Scientist: The target is an acyl carrier protein from Paenibacillus: MNIKDIVRTSILECIHFNMSETDFSDEVSLGETIGLDSMSYIQVVVTIEDKIGISLSDEVLNIYEVKTFSDLCRAVEKSISEGEKIGQT

The starting nanobody, numbered sequentially along its chain, is: EVQLVESGGGLVQPGGSLRLSCTTSTSLSYILEIGWYRQAPGKQRELVASISRSRRTNYADSMKGRFTISRDNARNTVFLEMNNLTTEDTAVYYCNARLFGPGWILRTYWGQGTQVTVSS

Modelled complex:
Amino acid sequence: MNIKDIVRTSILECIHFNMSETDFSDEVSLGETIGLDSMSYIQVVVTIEDKIGISLSDEVLNIYEVKTFSDLCRAVEKSISEGEKIGQT
Amino acid sequence: EVQLVESGGGLVQPGGSLRLSCTTSTSLSYILEIGWYRQAPGKQRELVASISRSRRTNYADSMKGRFTISRDNARNTVFLEMNNLTTEDTAVYYCNARLFGPGWILRTYWGQGTQVTVSS
């Protein structure tokens, strides 16, 4: 399963207008270009968590470090990696 | 508006235990930080414990080892397990939640509080 596909799909489910999957380059701004606001961004995060079955780290909500599509993908990958290392019995 | 409802307070003997619950009107998934403050008569409201979306916990130093905060997203409920209670734990315990509103403005919500009384 591809993290970029999960994130892209989650964003598309949360926005009110059509965007092509080809509109999601790594540098695309979540706020300025895609148009996510604080409430819709949280919905995207929740949607991702539902798809992967893991709670994302609090870092995903650091809006000063998570600004682009690739930033969000990286934060998701980090949360998954940390969950595997912590070990959940 | 988010509503928080506390329960589980009551009268308990010194050395006893209580479990407080805070049920929220919104999914805990949307709440950045939720926890407990308390206020004893004549004192200022103070942090007891809080838990983030990723389940990182923060405890006031005086609660070390005696209190445990946890969250159950399926039930929209946060729990505070309080052990080895003393009369100094007598207070009203308030649920407190923080989440983003429009424009990334952090909003804070409080419950009505639940009384905990530790007495013989």

All structures and binding effects here are model predictions, so experiments might show otherwise.

In the binder, Ser29 grazes target Ile42 and Val46, Tyr30 rests against Ile42, Gln43 and Val46, and Ser54 hydrogen-bonds to Asp58. What's the predicted effect of Ser29Arg, Tyr30Phe and Ser54Asn together?

Colleague: Neutral, so the starting design stays. Arg29 forms salt bridges with target Glu49 and Asp50, packs against Val46 and hydrogen-bonds to its backbone. However, Phe30 loses Gln43, Asn54 makes no hydrogen bonds to Asp58, and binder Arg56 loses its salt bridge there. Gains and losses may cancel.

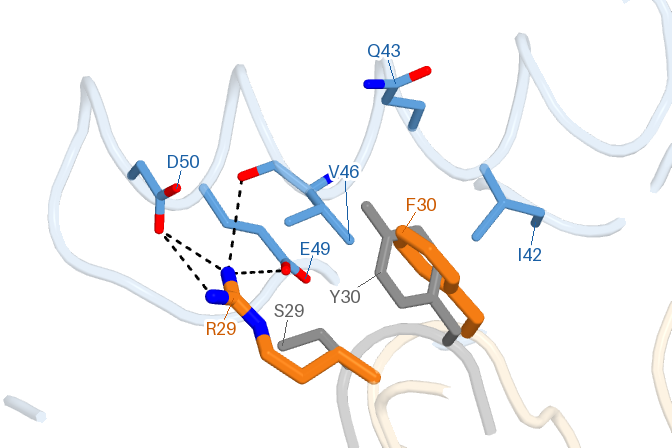
Tyr30Phe and Ser29Arg near target Ile42, Gln43, Val46, Glu49 and Asp50, with old side chains gray, new ones orange and target residues blue. These views use one predicted model apiece and draw its polar contacts as dashes; the description keeps to bonds found in a majority of the models.

Scientist: Ser54 makes both a backbone and a side-chain hydrogen bond with target Asp58. Is Ser54Gly an upgrade?

Colleague: No, it's predicted to be a sideways move and isn't kept. Gly54 retains the backbone bond, suggesting the serine hydroxyl is dispensable.

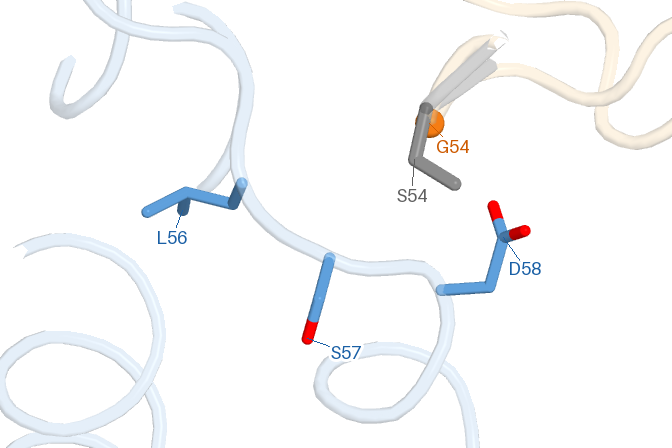
Ser54Gly beside target Leu56, Ser57 and Asp58.

Scientist: Trp104 in CDR3 lies against target Asp37, Ser38, Tyr41 and Ile63. Would Trp104Thr strengthen the grip?

Colleague: No, it weakens the predicted grip, and no reliable bound arrangement emerges. Threonine is probably too small to cover the surface under tryptophan's rings.

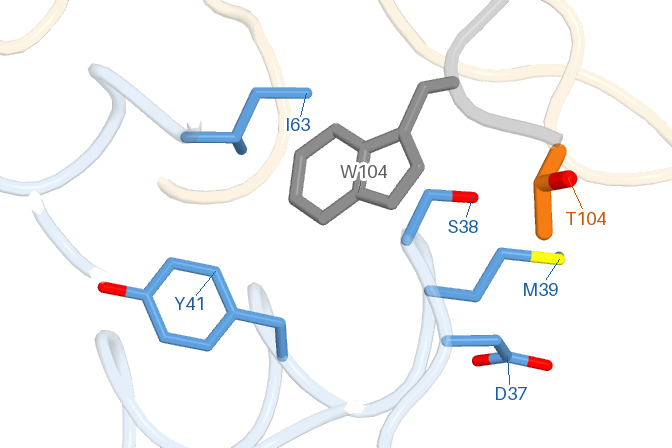
Trp104Thr overlaid on the earlier pose, with target Asp37, Ser38, Tyr41 and Ile63.

Scientist: Ser29 in CDR1 only brushes target Ile42 and Val46. Does a variant with Ser29Arg alone hold on more tightly?

Colleague: Seemingly yes, by the prediction, making it the best design so far. Arg29 lies along target Val46 and bridges to Glu49 and Asp50, while binder Phe100 gains contact with Ser38. Arginine's reach and positive charge likely suit this acidic stretch of helix. One or both accompanying mutations apparently masked the benefit earlier.

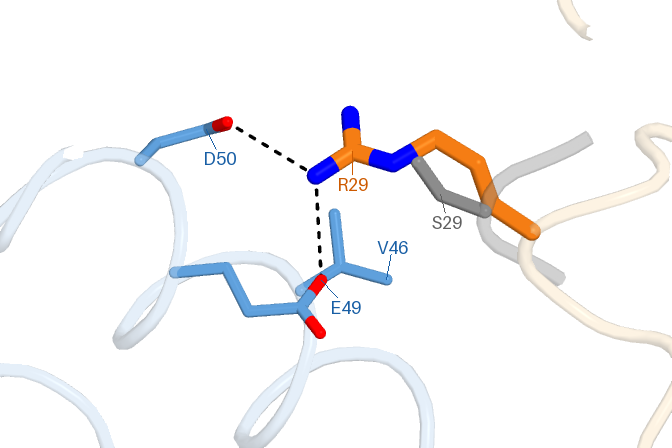
Ser29Arg with target Val46, Glu49 and Asp50.

Scientist: With Arg29 in place, Ser54 still hydrogen-bonds to target Asp58. Does Ser54Gly reduce binding now?

Colleague: No, it increases predicted binding and is carried forward. The backbone bond remains, and binder Arg53 gains contact with target Leu61. Glycine may let CDR2 settle differently, though the contacts don't explain why it helps only once Arg29 is present.

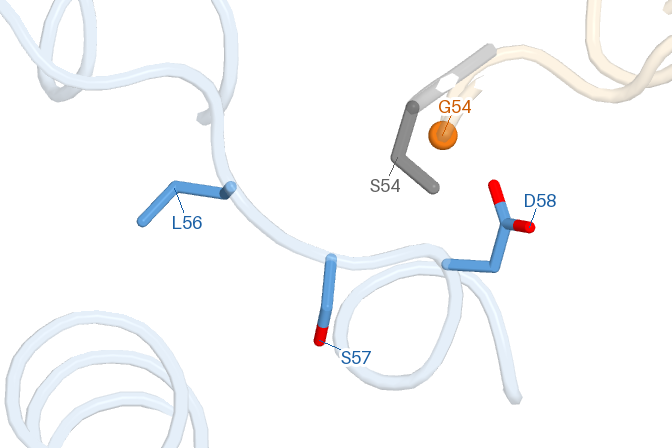
Ser54Gly near target Leu56, Ser57 and Asp58.

Scientist: Tyr30 covers target Ile42, Gln43 and Val46, Gly54 bonds to Asp58, and binder Leu99 has no steady contact. Tell me whether Tyr30Phe, Gly54Ser and Leu99Val leave binding better or worse than the best design so far.

Colleague: Worse, as modelled. Phe30 adds target Met39, Ser54 regains its extra bond to Asp58, and Val99 stays out of contact. More contacts needn't mean better binding. Undoing the helpful glycine may contribute, but the three effects aren't separated.

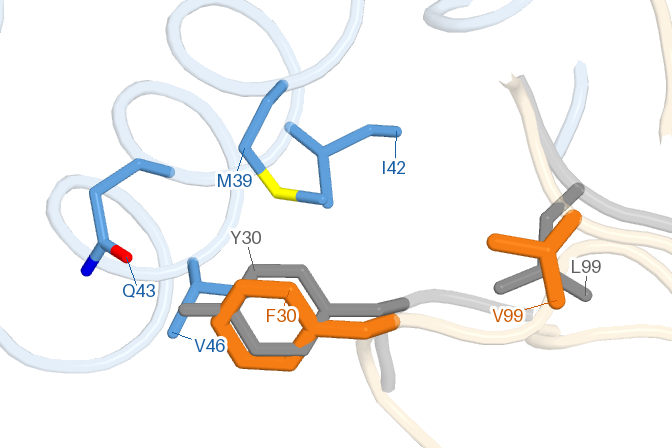
Tyr30Phe and Leu99Val, with target Met39, Ile42, Gln43 and Val46.

Scientist: Gly101 in CDR3 makes a backbone hydrogen bond with target Ser38. What's the effect of Gly101Tyr?

Colleague: Neutral, in the prediction, so glycine stays. The bond survives, and binder Pro102 picks up target Met39. A backbone interaction probably has little to gain from an added ring.

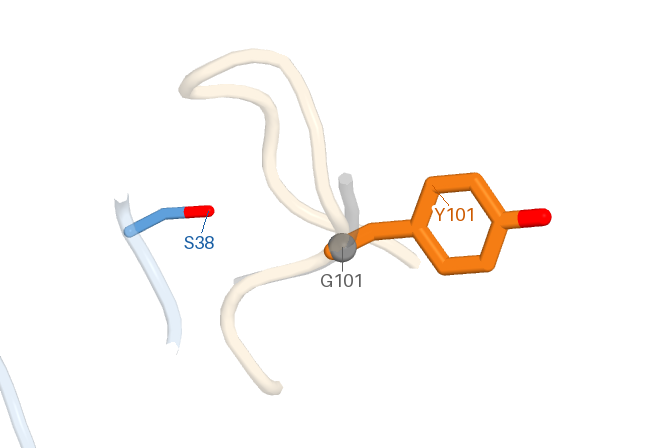
Gly101Tyr beside target Ser38.

Scientist: Gly54 has its backbone bond to target Asp58. Is Gly54Pro an upgrade over the best design so far?

Colleague: No, it's a large predicted downgrade, with no convincing placement on the target. Proline lacks a backbone amide hydrogen and restricts loop shape, either of which could disrupt that bond.

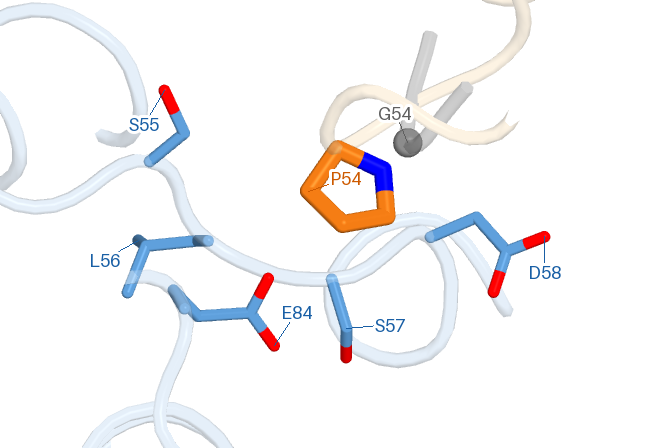
Gly54Pro with target Ser55, Leu56, Ser57 and Asp58.

Scientist: In CDR2, Gly54 bonds to target Asp58, Arg55 has no steady partner, and Arg56 now just skims Asp58. Would Gly54Ser, Arg55Tyr and Arg56Asn strengthen the grip?

Colleague: No, they weaken the computed grip. Ser54 and Asn56 hydrogen-bond to target Asp58, Ser54 also touches Ser57, and Tyr55 finds no partner. Meanwhile, binder Tyr30 loses target Gln43, and Arg53 loses Leu61. That lost packing could matter, as could removing two positive charges near an acidic surface.

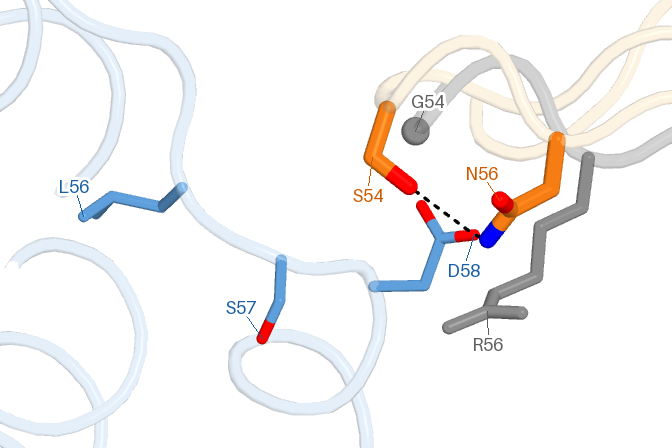
Gly54Ser and Arg56Asn near target Leu56, Ser57 and Asp58.

Scientist: Ser52 also hydrogen-bonds to target Asp58. Does the Ser52Thr variant hold on more tightly?

Colleague: Seemingly not; its predicted grip stays similar, and serine is retained. Threonine makes the same bond, presumably because it also offers a hydroxyl.

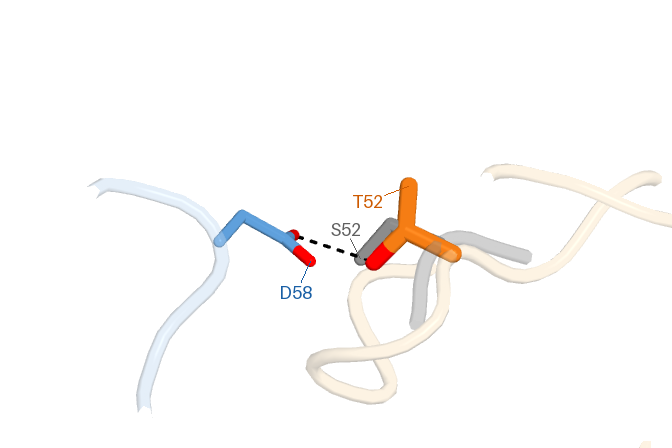
Ser52Thr beside target Asp58.

Scientist: Arg53 in CDR2 leans on target Ile42 and Leu61 and forms a salt bridge with Glu49. Does Arg53Met reduce binding?

Colleague: Yes, it sharply reduces predicted binding, leaving no dependable bound structure. Methionine offers a long, greasy chain but no charge, so the pairing with Glu49 is probably important.

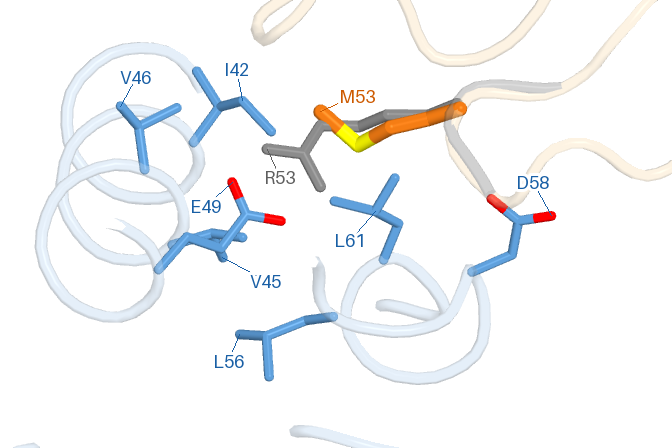
Arg53Met overlaid on the earlier pose, with target Ile42, Glu49 and Leu61.

Scientist: Tyr30 sits on the target helix at Ile42, Gln43 and Val46. Tell me whether Tyr30Arg leaves binding better or worse.

Colleague: Far worse, by the prediction. Arg30 keeps only Ile42, while binder Arg53 and Phe100 lose target Leu61 and Ser38, respectively. This largely hydrophobic patch seems to prefer a ring to a flexible, charged chain.

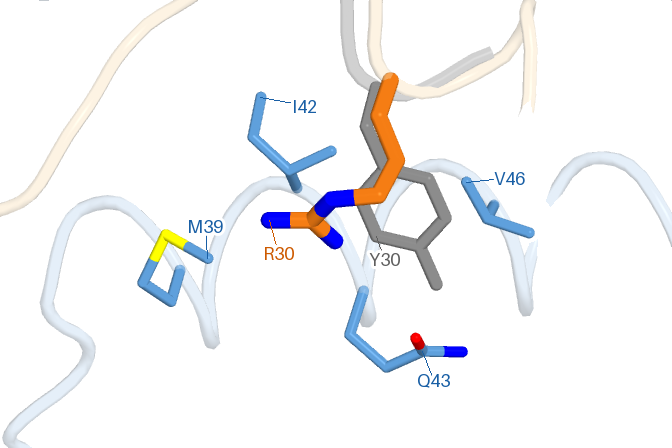
Tyr30Arg with target Met39, Ile42, Gln43 and Val46.

Scientist: Binder Ser52 bonds to target Asp58, Arg56 grazes that aspartate, and Gly103 brushes target Ser38. What's the effect of Ser52Asn, Arg56Leu and Gly103Leu?

Colleague: Strongly negative, as predicted, and the binder can't be placed with confidence. Disturbing the polar contacts around Asp58 or crowding CDR3 could be responsible, but no single mutation can be blamed.

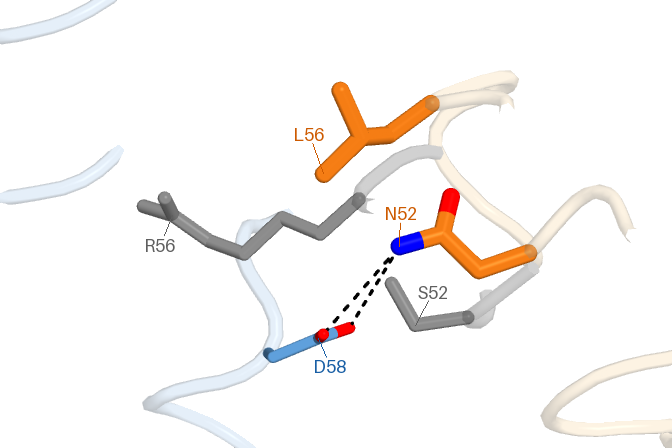
Ser52Asn and Arg56Leu around target Asp58.

Scientist: Back to Tyr30, against target Ile42, Gln43 and Val46. Is Tyr30Gly an upgrade?

Colleague: No, it's a steep downgrade in modelled binding, with no trustworthy pose. Removing the side chain likely leaves that hydrophobic patch uncovered.

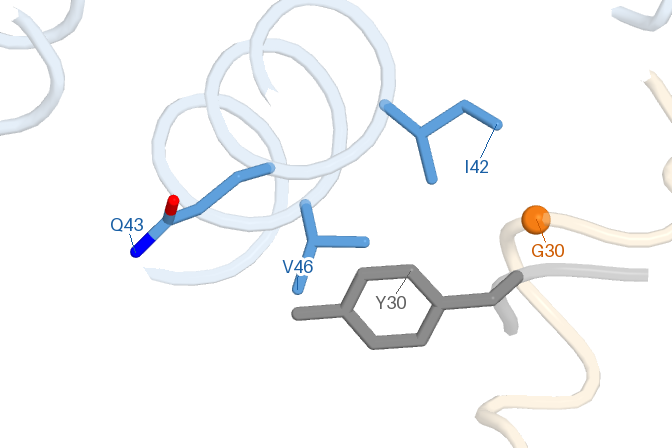
Tyr30Gly near target Ile42, Gln43 and Val46.

Scientist: Ile34 in CDR1, and Arg107 and Thr108 in CDR3, make no lasting target contact. Would Ile34Met, Arg107Glu and Thr108Asp strengthen the grip?

Colleague: Yes, they strengthen predicted binding, and all three join the best design so far. The new residues make no steady contact either, so direct contacts don't explain the gain. Altered loop support is possible, but which mutation matters is unknown.

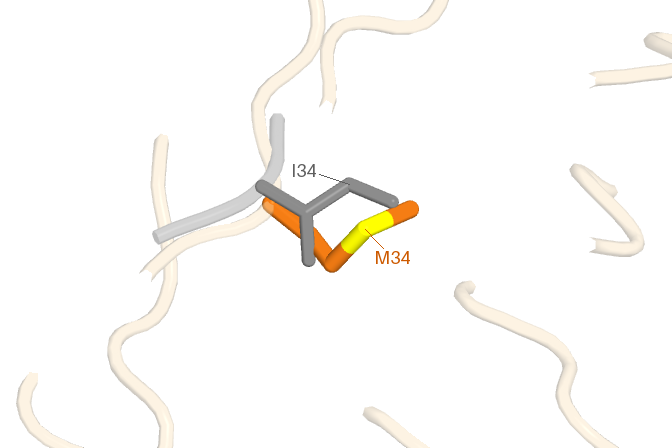
Ile34Met, with no target residue close enough to show.

Scientist: Tyr30 still spans target Ile42, Gln43 and Val46. Does the Tyr30Leu variant hold on more tightly?

Colleague: Seemingly not; its computed grip loosens. Leu30 reaches only Ile42, suggesting that this position needs an aromatic ring's breadth as well as hydrophobicity.

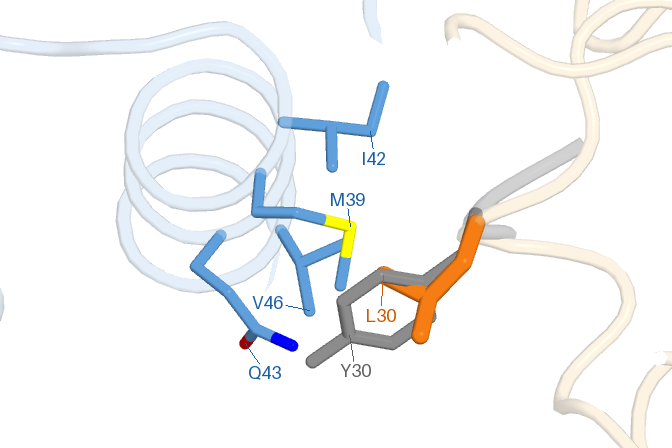
Tyr30Leu with target Met39, Ile42, Gln43 and Val46.

Scientist: Binder Arg29 packs against target Val46, bonds to its backbone and bridges to Glu49 and Asp50. Binder Arg55 skims target Ser55, Gln88 and Thr89, and Gly101 bonds to target Ser38. Do Arg29Phe, Arg55Ser and Gly101Phe reduce binding?

Colleague: Yes, they greatly reduce predicted binding, and no credible complex emerges. Losing Arg29's salt bridges is a plausible cause, since arginine helped there alone and position 101 tolerated tyrosine, but this variant doesn't isolate it.

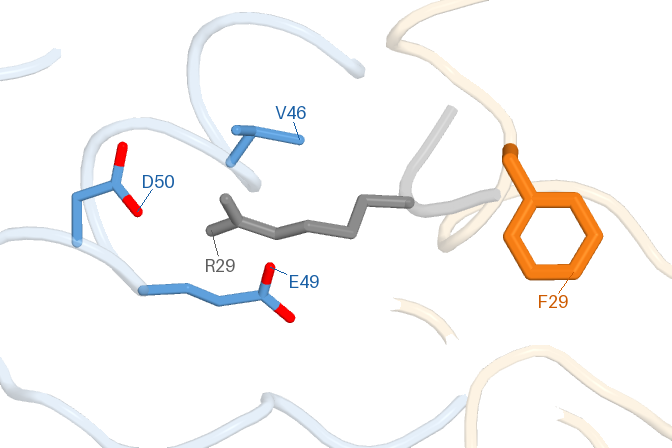
Arg29Phe overlaid on the earlier pose, with target Val46, Glu49 and Asp50.

Scientist: Which design is best overall?

Colleague: The one carrying Ser29Arg, Ile34Met, Ser54Gly, Arg107Glu and Thr108Asp. It's predicted to bind far better than the start, with moderate confidence in its modelled interface. Its sequence is: EVQLVESGGGLVQPGGSLRLSCTTSTSLRYILEMGWYRQAPGKQRELVASISRGRRTNYADSMKGRFTISRDNARNTVFLEMNNLTTEDTAVYYCNARLFGPGWILEDYWGQGTQVTVSS

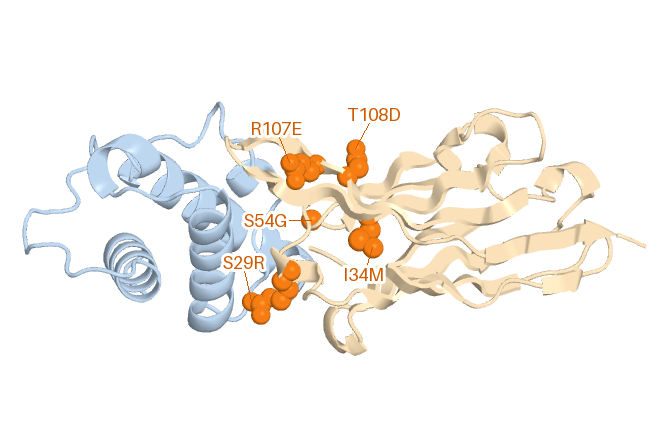
The final complex, with the target pale blue, the binder pale orange and side chains that differ from the start as orange spheres.

Scientist: So what does this target want from a binder?

Colleague: The predictions favor well-placed positive charges beside broad aromatic packing. That means arginine at binder position 29 for target Glu49 and Asp50, and at 53 for Glu49 and Leu61. Tyrosine at 30 covers target Ile42, Gln43 and Val46, while tryptophan at 104 covers Asp37, Ser38, Tyr41 and Ile63, with binder Phe100 also meeting Ile63.

Around target Asp58, they favor a small hydroxyl side chain at 52 and, once Arg29 is present, glycine at 54, with binder Arg56 supplying a salt bridge. Position 101 holds target Ser38 through a backbone bond with either glycine or tyrosine. Binder Met34, Glu107 and Asp108 are favored as a group, for unclear reasons.

The predictions argue against proline at 54, methionine at 53, threonine at 104, and trading the ring at 30 for a charged, aliphatic or absent side chain.